# Designing a nanobody against an S1 motif domain

Our target is an S1 motif domain-containing protein from Actinomycetes.

Target sequence: MSDLTPRRVRGTVTRHEPYGFYVDFGEKAEGVVVVTMVAQDSSESNPPFPAVGAVIDAVLLGYTEIGGEPRLSVRPQDFESLDE

Starting nanobody, numbered sequentially along the chain: EVQLQASGGGLVQAGGSLRLSCAASGSSYHMVVSAWYRQSPGKERELVAKSIRGRITYADSVKGRFTISNDAAKNTVDLQMNSLKPEDTAVYYCNARFVRDTSRGIYLINVWGQGTQVTVSS

In silico complex, binder last:
């Protein structure tokens, strides 16, 4: 990830996939929260996803090196890391 | 690279039980779909049980008798088979789909284990 400082974003869940869910947060491309970025314990196999259509807060961690796709997290520790 | 290793097959009398286990090895991939299939000689491979993030589907012929479960910490998927019948005789195959998120992108991989023979005698 060639990226700047993580930041809080707010968006709407647009779809679920087995590997994660997508969020429209006002940028050109939707961001993805991969299943390992949902629960505090990233090894949890079946963390609950927010419903499609839900408005949520997430942490924008950065963009992929190829394609520039936004990567989001909803893990509690990533929100905590936004504060010093 | 991810590999699946199936075990637990064997010979059992009708009415008996077996537990199949399928273990993933060699990677930090996260398992997102798991399944068991079976194939009898001369027939097509058929789905027995599938779990998609914990949402489970069973073939009608095994519903109420078989239970799929998985342990994310050990990267295993198991099939508990109870009240076995001679028609359950088949080679059983595990299958899983994994995700790995990297700085370059999301990678999905579908992996099959080697088969394990289950034989149910009357």
């Amino acid at each position: 990830m060639s990226d700047l400082t993580p930041r809080r974003v707010r968006g709407t869940v647009t779809r679920h996939e087995p590997y994660g869910f997508y969020v429209d947060f006002g940028e050109k491309a939707e961001g993805v929260v991969v299943v390992t970025m949902v629960a505090q314990d990233s090894s949890e196999s079946n963390p609950p996803f927010p419903a499609v259509g839900a408005v949520i807060d997430a942490v924008l961690l950065g963009y992929t090196e190829i394609g520039g796709e936004p990567r989001l997290s909803v893990r509690p520790q990533d929100f905590e890391s936004l504060d010093e | 690279e991810v590999q699946l290793q199936a075990s637990g097959g064997g010979l059992v009398q009708a009415g008996g039980s077996l537990r199949l286990s399928c273990a993933a090895s060699g990677s930090s991939y996260h398992m997102v779909v798991s399944a068991w299939y079976r194939q009898s000689p001369g027939k097509e491979r058929e789905l027995v049980a599938k779990s998609i993030r914990g949402r489970i589907t069973y073939a009608d012929s095994v519903k109420g008798r078989f239970t799929i479960s998985n342990d994310a910490a050990k990267n295993t998927v198991d099939l508990q088979m109870n009240s076995l019948k001679p028609e359950d005789t088949a080679v059983y195959y595990c299958n899983a789909r994994f995700v790995r998120d990297t700085s370059r992108g999301i990678y999905l991989i579908n992996v099959w284990g080697q088969g394990t023979q289950v034989t149910v005698s009357s």

Every structure and outcome here is a computed prediction, with nothing measured in the lab.

## CDR1 and CDR2

We begin by altering the binder with V32T and R55A, and its predicted grip on the target tightens. In CDR1, the binder's T32 rests against the target's P18 and Y19, just as valine did. In CDR2, position 55 has no lasting contact as either arginine or alanine. Threonine keeps valine's branched shape while adding polarity, but the contacts don't explain the gain, and we can't credit either mutation alone. Both go forward, and this becomes the working design.

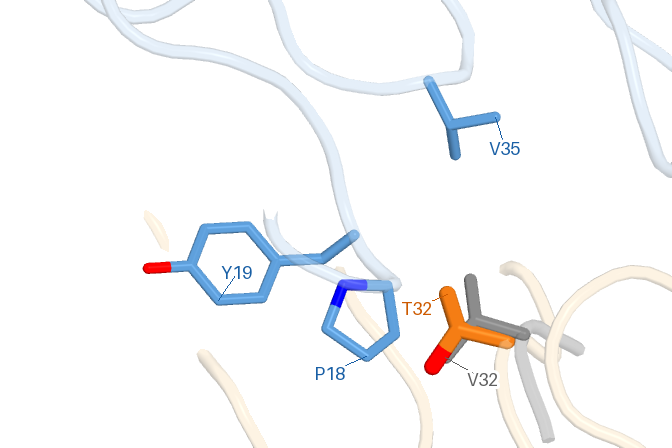
The binder's V32T near the target's P18, Y19 and V35, with the old side chain gray, the new one orange and target residues blue. Dashes in these pictures mark polar contacts in a single prediction; some don't hold up in repeat predictions, and the text doesn't count them.

## CDR3 around the target's R71 and E65

With D101E and R104Y, the binder is expected to bind far less avidly. In the working design, D101 lies against the target's V34 and forms a salt bridge with its R71, while R104 has a salt bridge to the target's E65 and a backbone hydrogen bond to its I66. The mutant has no reliable pose, so we can't read its contacts. Glutamate keeps the charge but reaches farther, and tyrosine gives up the charge; either could be responsible.

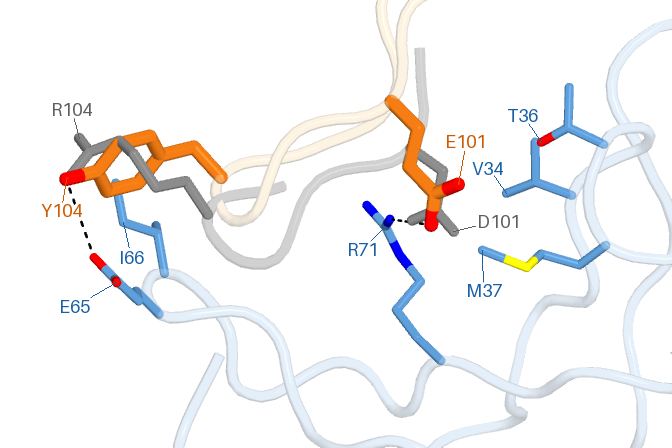
The binder's D101E and R104Y, with the target's V34, E65, I66 and R71.

Versus the working design, the mutant with D101R and L108I is predicted to be much the weaker binder. Again, no trustworthy pose emerges. Arginine puts a positive charge where aspartate paired with the target's R71, so repulsion is a reasonable suspect. But isoleucine also reshapes the side chain that touched the target's Y19.

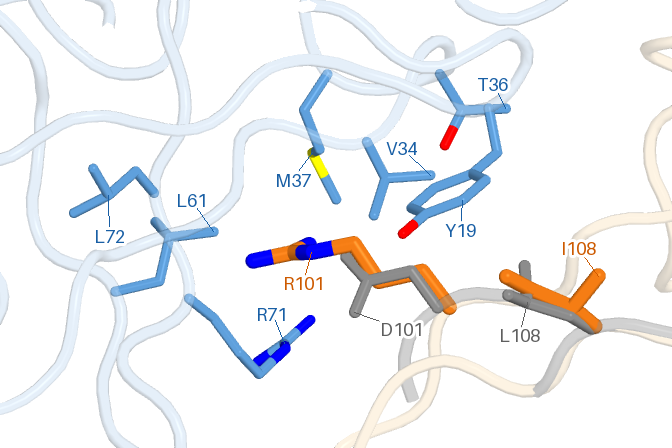
The binder's D101R and L108I, laid onto the earlier design's pose, with the target's Y19, V34 and R71.

## The target's V35–T36 edge and N46 loop

With H30V and T102D, the computed affinity stays about where it was. In CDR1, the binder's H30 touches the target's V35 and T36, whereas the smaller valine reaches only T36. Position 102 keeps its hydrogen bond to the target's R71, which comes from the backbone and so can survive a change of side chain. The binder's R53 also gains hydrogen bonding to the target's N46. With no net benefit, we keep neither mutation.

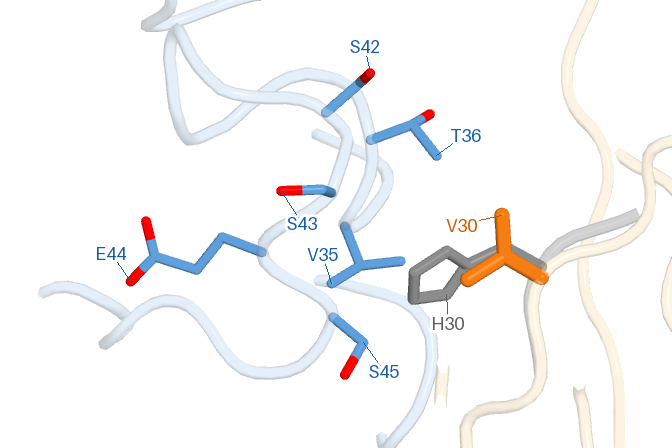
The binder's H30V, with the target's V35, T36 and S45.

Next we introduce R53D and R104I, and the modelled grip loosens sharply. The binder's R53 lies along the target's P18, N46 and F49 and hydrogen-bonds to the backbone of its P47. Aspartate is much shorter and oppositely charged, so it is unlikely to do the same job. Isoleucine at 104, meanwhile, can't form the salt bridge to the target's E65. The mutant can't be placed with confidence, and we can't divide the blame.

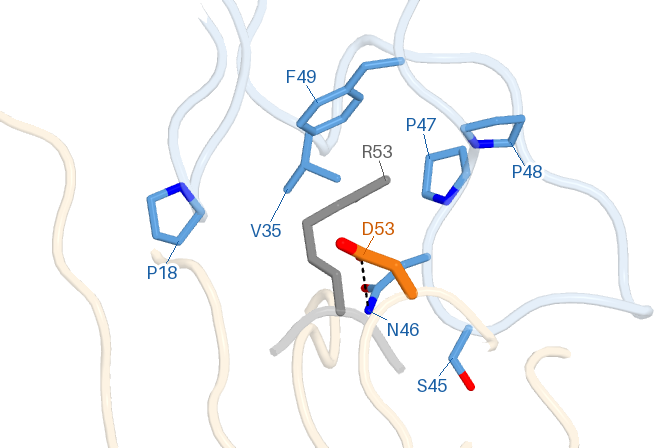
The binder's R53D, with the target's P18, N46, P47 and F49.

## CDR3 between the target's Y19 and E65

With D101K and L108I, the binder is predicted to bind far less avidly. As with arginine at 101, we get no dependable pose. Lysine likewise brings a positive charge to the spot facing the target's R71. Because both mutants also carry L108I, beside the target's Y19, neither isolates the charge reversal.

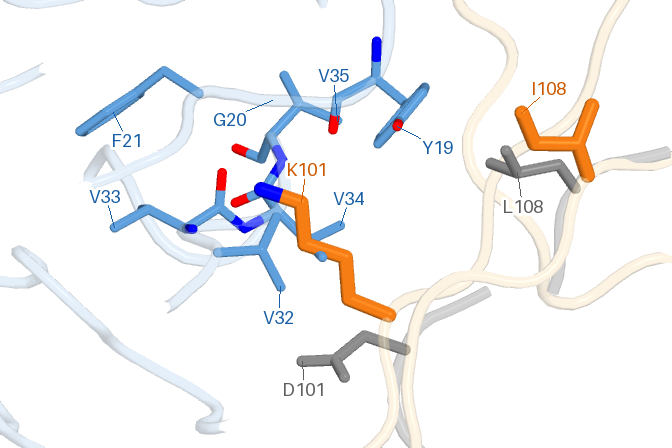
The binder's D101K and L108I, laid onto the earlier design's pose, with the target's Y19, V32 and V34.

Compared with the working design, the S103P mutant is the stronger binder in the prediction. The binder's S103 shares a backbone hydrogen bond with the target's E65. Proline preserves that bond and also settles its ring against the target's R71. Since proline restricts backbone rotation, it may also hold CDR3 in a shape that suits this surface. S103P joins the working design.

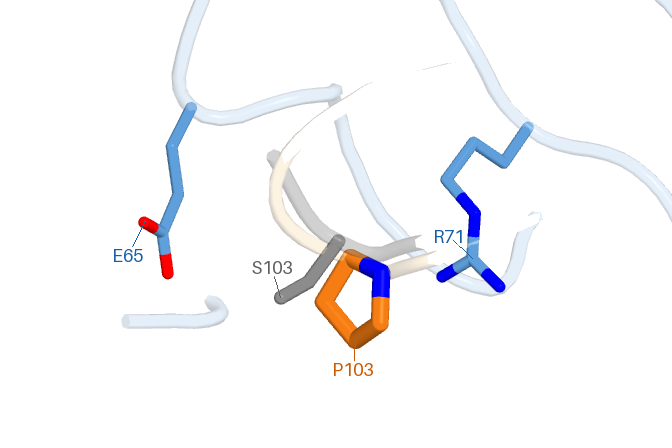
The binder's S103P, with the target's E65 and R71.

With L108W, the predicted affinity falls steeply. Leucine touches the target's Y19, and tryptophan reaches both Y19 and P18, while the binder's G54 gains a backbone hydrogen bond to the target's N46. But look along CDR3: P103 loses contact with the target's R71, and R104 loses its salt bridge to the target's E65. The bulky ring seems to gain local contact at the expense of the rest of the loop.

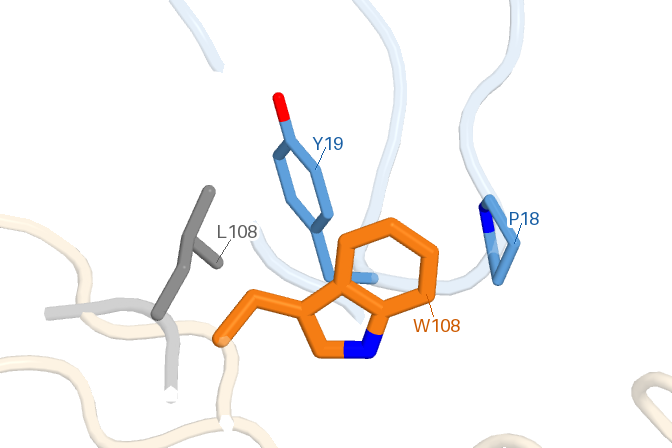
The binder's L108W, with the target's P18 and Y19.

Now the binder takes G54L and V99Y, and its computed hold on the target becomes far looser. Leucine leans on the target's N46, which glycine only grazed. Tyrosine keeps valine's contacts with the target's Y19 and V34 and adds V35. The binder's P103 also gains packing with the target's E65, and its I106 with the target's Y19. However, the binder's H30 comes away from the target's V35 and T36, and its P103 from the target's R71. One or both larger side chains may be crowding the interface.

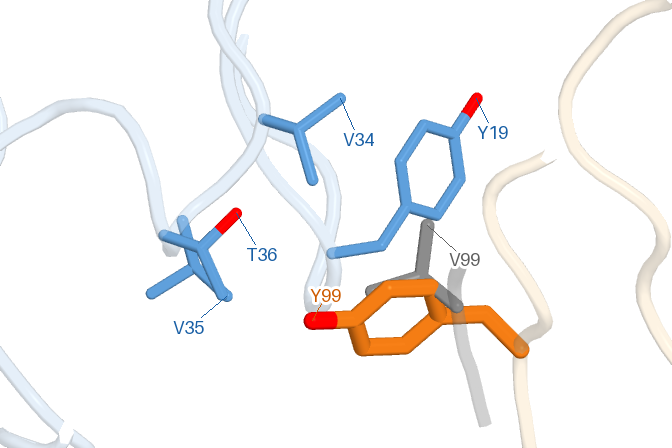
The binder's V99Y, with the target's Y19, V34, V35 and T36.

With P103A, we expect the binder to bind less avidly. Alanine retains the backbone hydrogen bond to the target's E65 but loses the contact with its R71. Serine and alanine now both trail proline while making that same bond, which suggests that the advantage lies in the ring, through its fit, its rigidity or both.

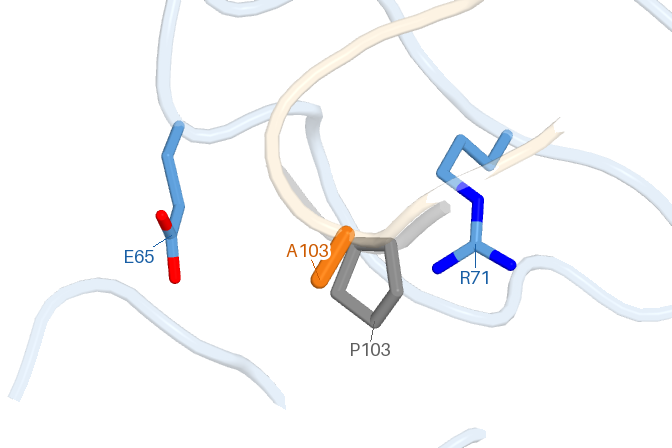
The binder's P103A, with the target's E65 and R71.

Against the working design, the G105R mutant is predicted to bind more strongly. Glycine barely brushes the target's T64, whereas arginine lies against its I66. No salt bridge appears, so the benefit plausibly comes from arginine's long hydrocarbon stem covering an exposed hydrophobic side chain. We carry G105R forward.

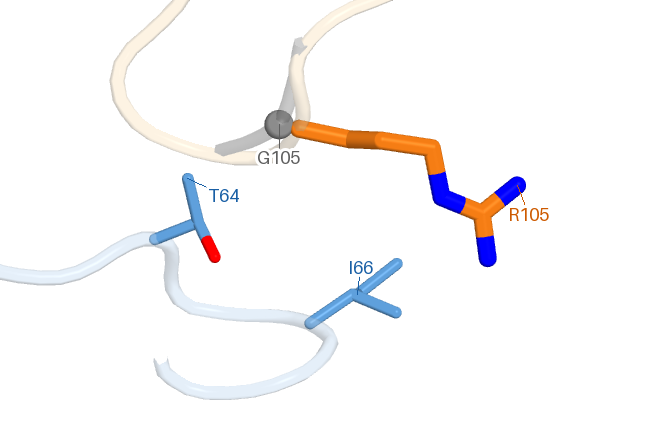
The binder's G105R, with the target's T64 and I66.

With D101S, the modelled affinity drops a long way. Serine still hydrogen-bonds to the target's R71, but the salt bridge and the contact with the target's V34 are gone. The pose shifts, and the binder's R53 loses a backbone hydrogen bond to the target's N46. Here position 101 changes alone, so we can say that a neutral hydrogen bond is a poor substitute for what aspartate provides. Taken with the glutamate, arginine and lysine mutants, this suggests a need for a short, negatively charged side chain.

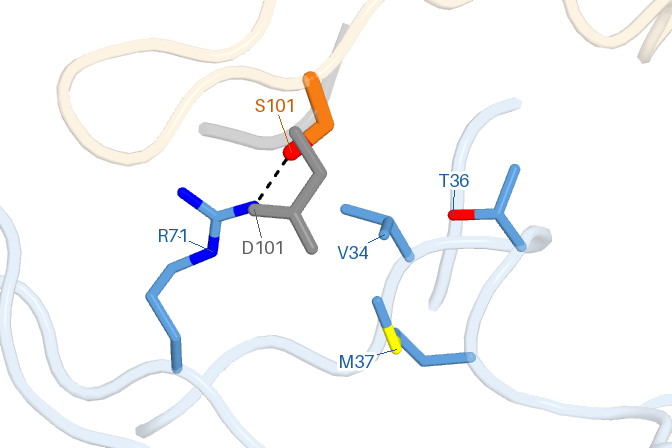
The binder's D101S, with the target's V34, T36, M37 and R71.

We then alter the binder by R97Q, and its predicted grip is essentially unchanged. Neither residue at this CDR3 position keeps a steady contact with the target. The backbone hydrogen bond from the binder's R53 to the target's N46 disappears here too, so losing that bond need not cost much. The working design keeps R97.

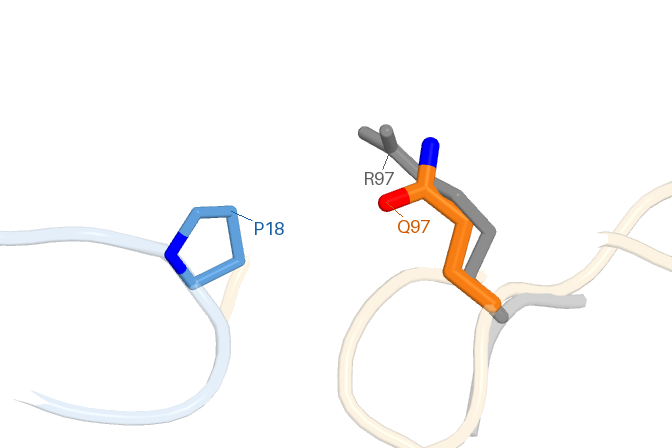
The binder's R97Q, with the target's P18.

With R104L and L108F, the binder is expected to bind less avidly. Leucine at 104 keeps arginine's packing and backbone hydrogen bonds with the target's E65 and I66. Phenylalanine at 108 still touches the target's Y19. Only that dispensable-looking bond from the binder's R53 to the target's N46 is lost, so the contacts don't explain the decline. Removing a positive charge near E65 could matter, as could adding bulk beside Y19.

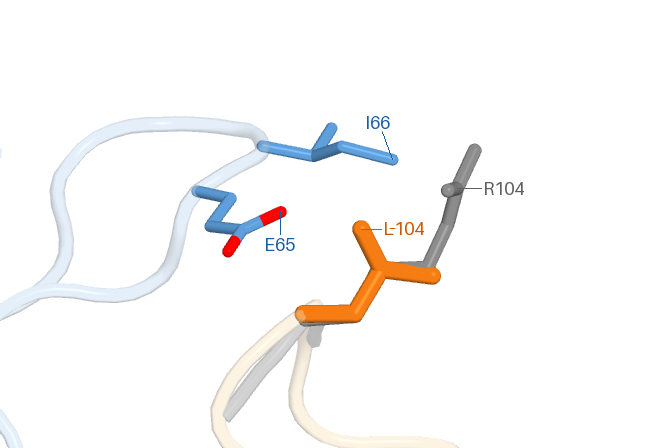
The binder's R104L, with the target's E65 and I66.

## The target's P18–Y19 patch

Versus the working design, the mutant with T32I and I52V is computed to be the weaker binder. The binder's residue 32 still meets the target's P18 and Y19, and its residue 52 still meets P18. One side chain grows and loses a hydroxyl, while the other shrinks. The fit may be sensitive to such small changes, but the contacts reveal no cause.

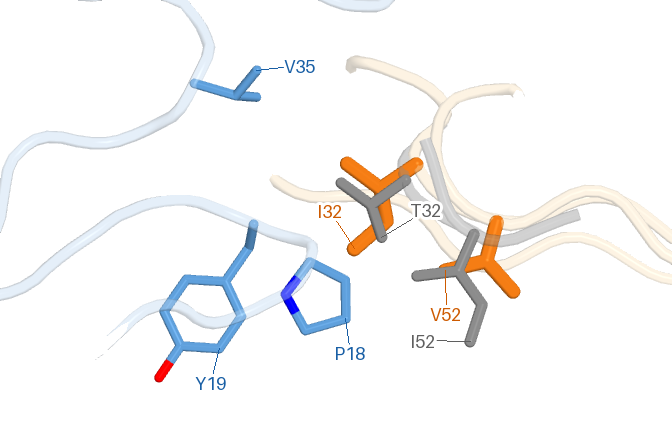
The binder's T32I and I52V, with the target's P18, Y19 and V35.

## Beside the target's R71 and N46

With P103F, the predicted affinity falls. Phenylalanine spreads across the target's L61, G62 and R71, and its backbone hydrogen-bonds to R71 instead of E65. The binder's I106 also gains contact with the target's R71. In exchange, the binder loses backbone hydrogen bonds from T102 to the target's R71, from R104 to its I66 and from R53 to its N46. Touching R71 is evidently not enough; proline seems to succeed by doing so while keeping the loop's backbone aligned.

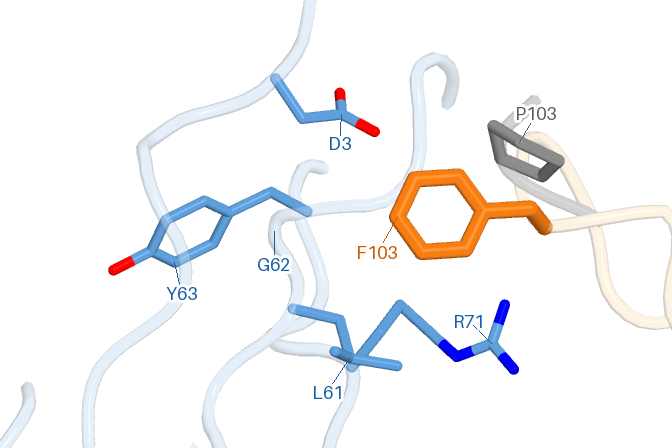
The binder's P103F, with the target's L61, G62 and R71.

The binder is altered by G54N, and its modelled grip stays much as it was. Where glycine hardly reaches the target's N46, asparagine rests against it and forms a hydrogen bond. Both amides can also bond to water, which may be why pairing them brings no clear gain. We leave glycine in place.

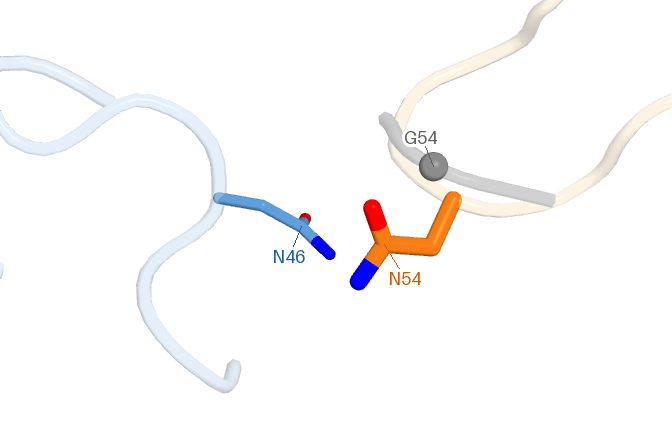
The binder's G54N, with the target's N46.

## What this target wants from a binder

The best design overall carries V32T, R55A, S103P and G105R. It has a confidently modelled interface and is predicted to bind far better than the starting nanobody.

Final sequence: EVQLQASGGGLVQAGGSLRLSCAASGSSYHMTVSAWYRQSPGKERELVAKSIRGAITYADSVKGRFTISNDAAKNTVDLQMNSLKPEDTAVYYCNARFVRDTPRRIYLINVWGQGTQVTVSS

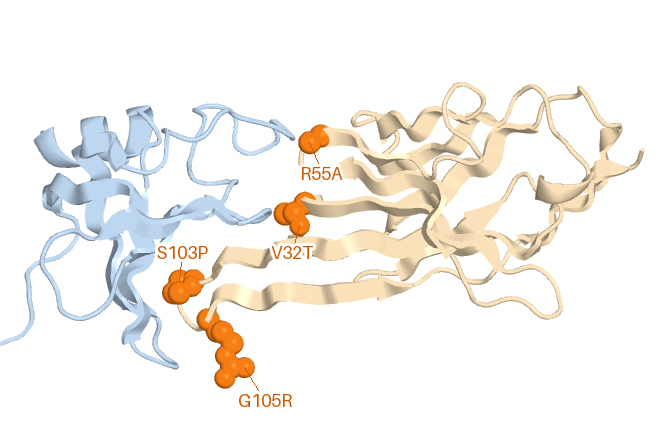
The whole final complex, with the target pale blue, the binder pale orange and side chains that differ from the start as orange spheres.

The predictions favor a binder anchored through CDR3. They call for aspartate at 101, against the target's V34 and paired with its R71, and for proline at 103. The backbone of binder residues 102 to 104 should stay hydrogen-bonded to the target's R71, E65 and I66. Arginine at 105 helps, apparently by covering the target's I66. Arginine at 104 is the safer choice, although it is never changed alone.

Around the target's P18, Y19 and V34, the favored design uses modestly sized, mostly hydrophobic side chains at binder positions 32, 33, 52, 99, 106 and 108, with threonine at 32. Its R53 reaches from the target's P18 to P47 and F49, and its H30 covers the target's V35 and T36, though several of these residues are not tested individually.

The predictions argue against removing or reversing the charge at binder position 101, and against large aromatic rings at 103 and 108, with 99 also suspect. On this surface, added contacts seem to pay only when the existing fit of CDR3 survives.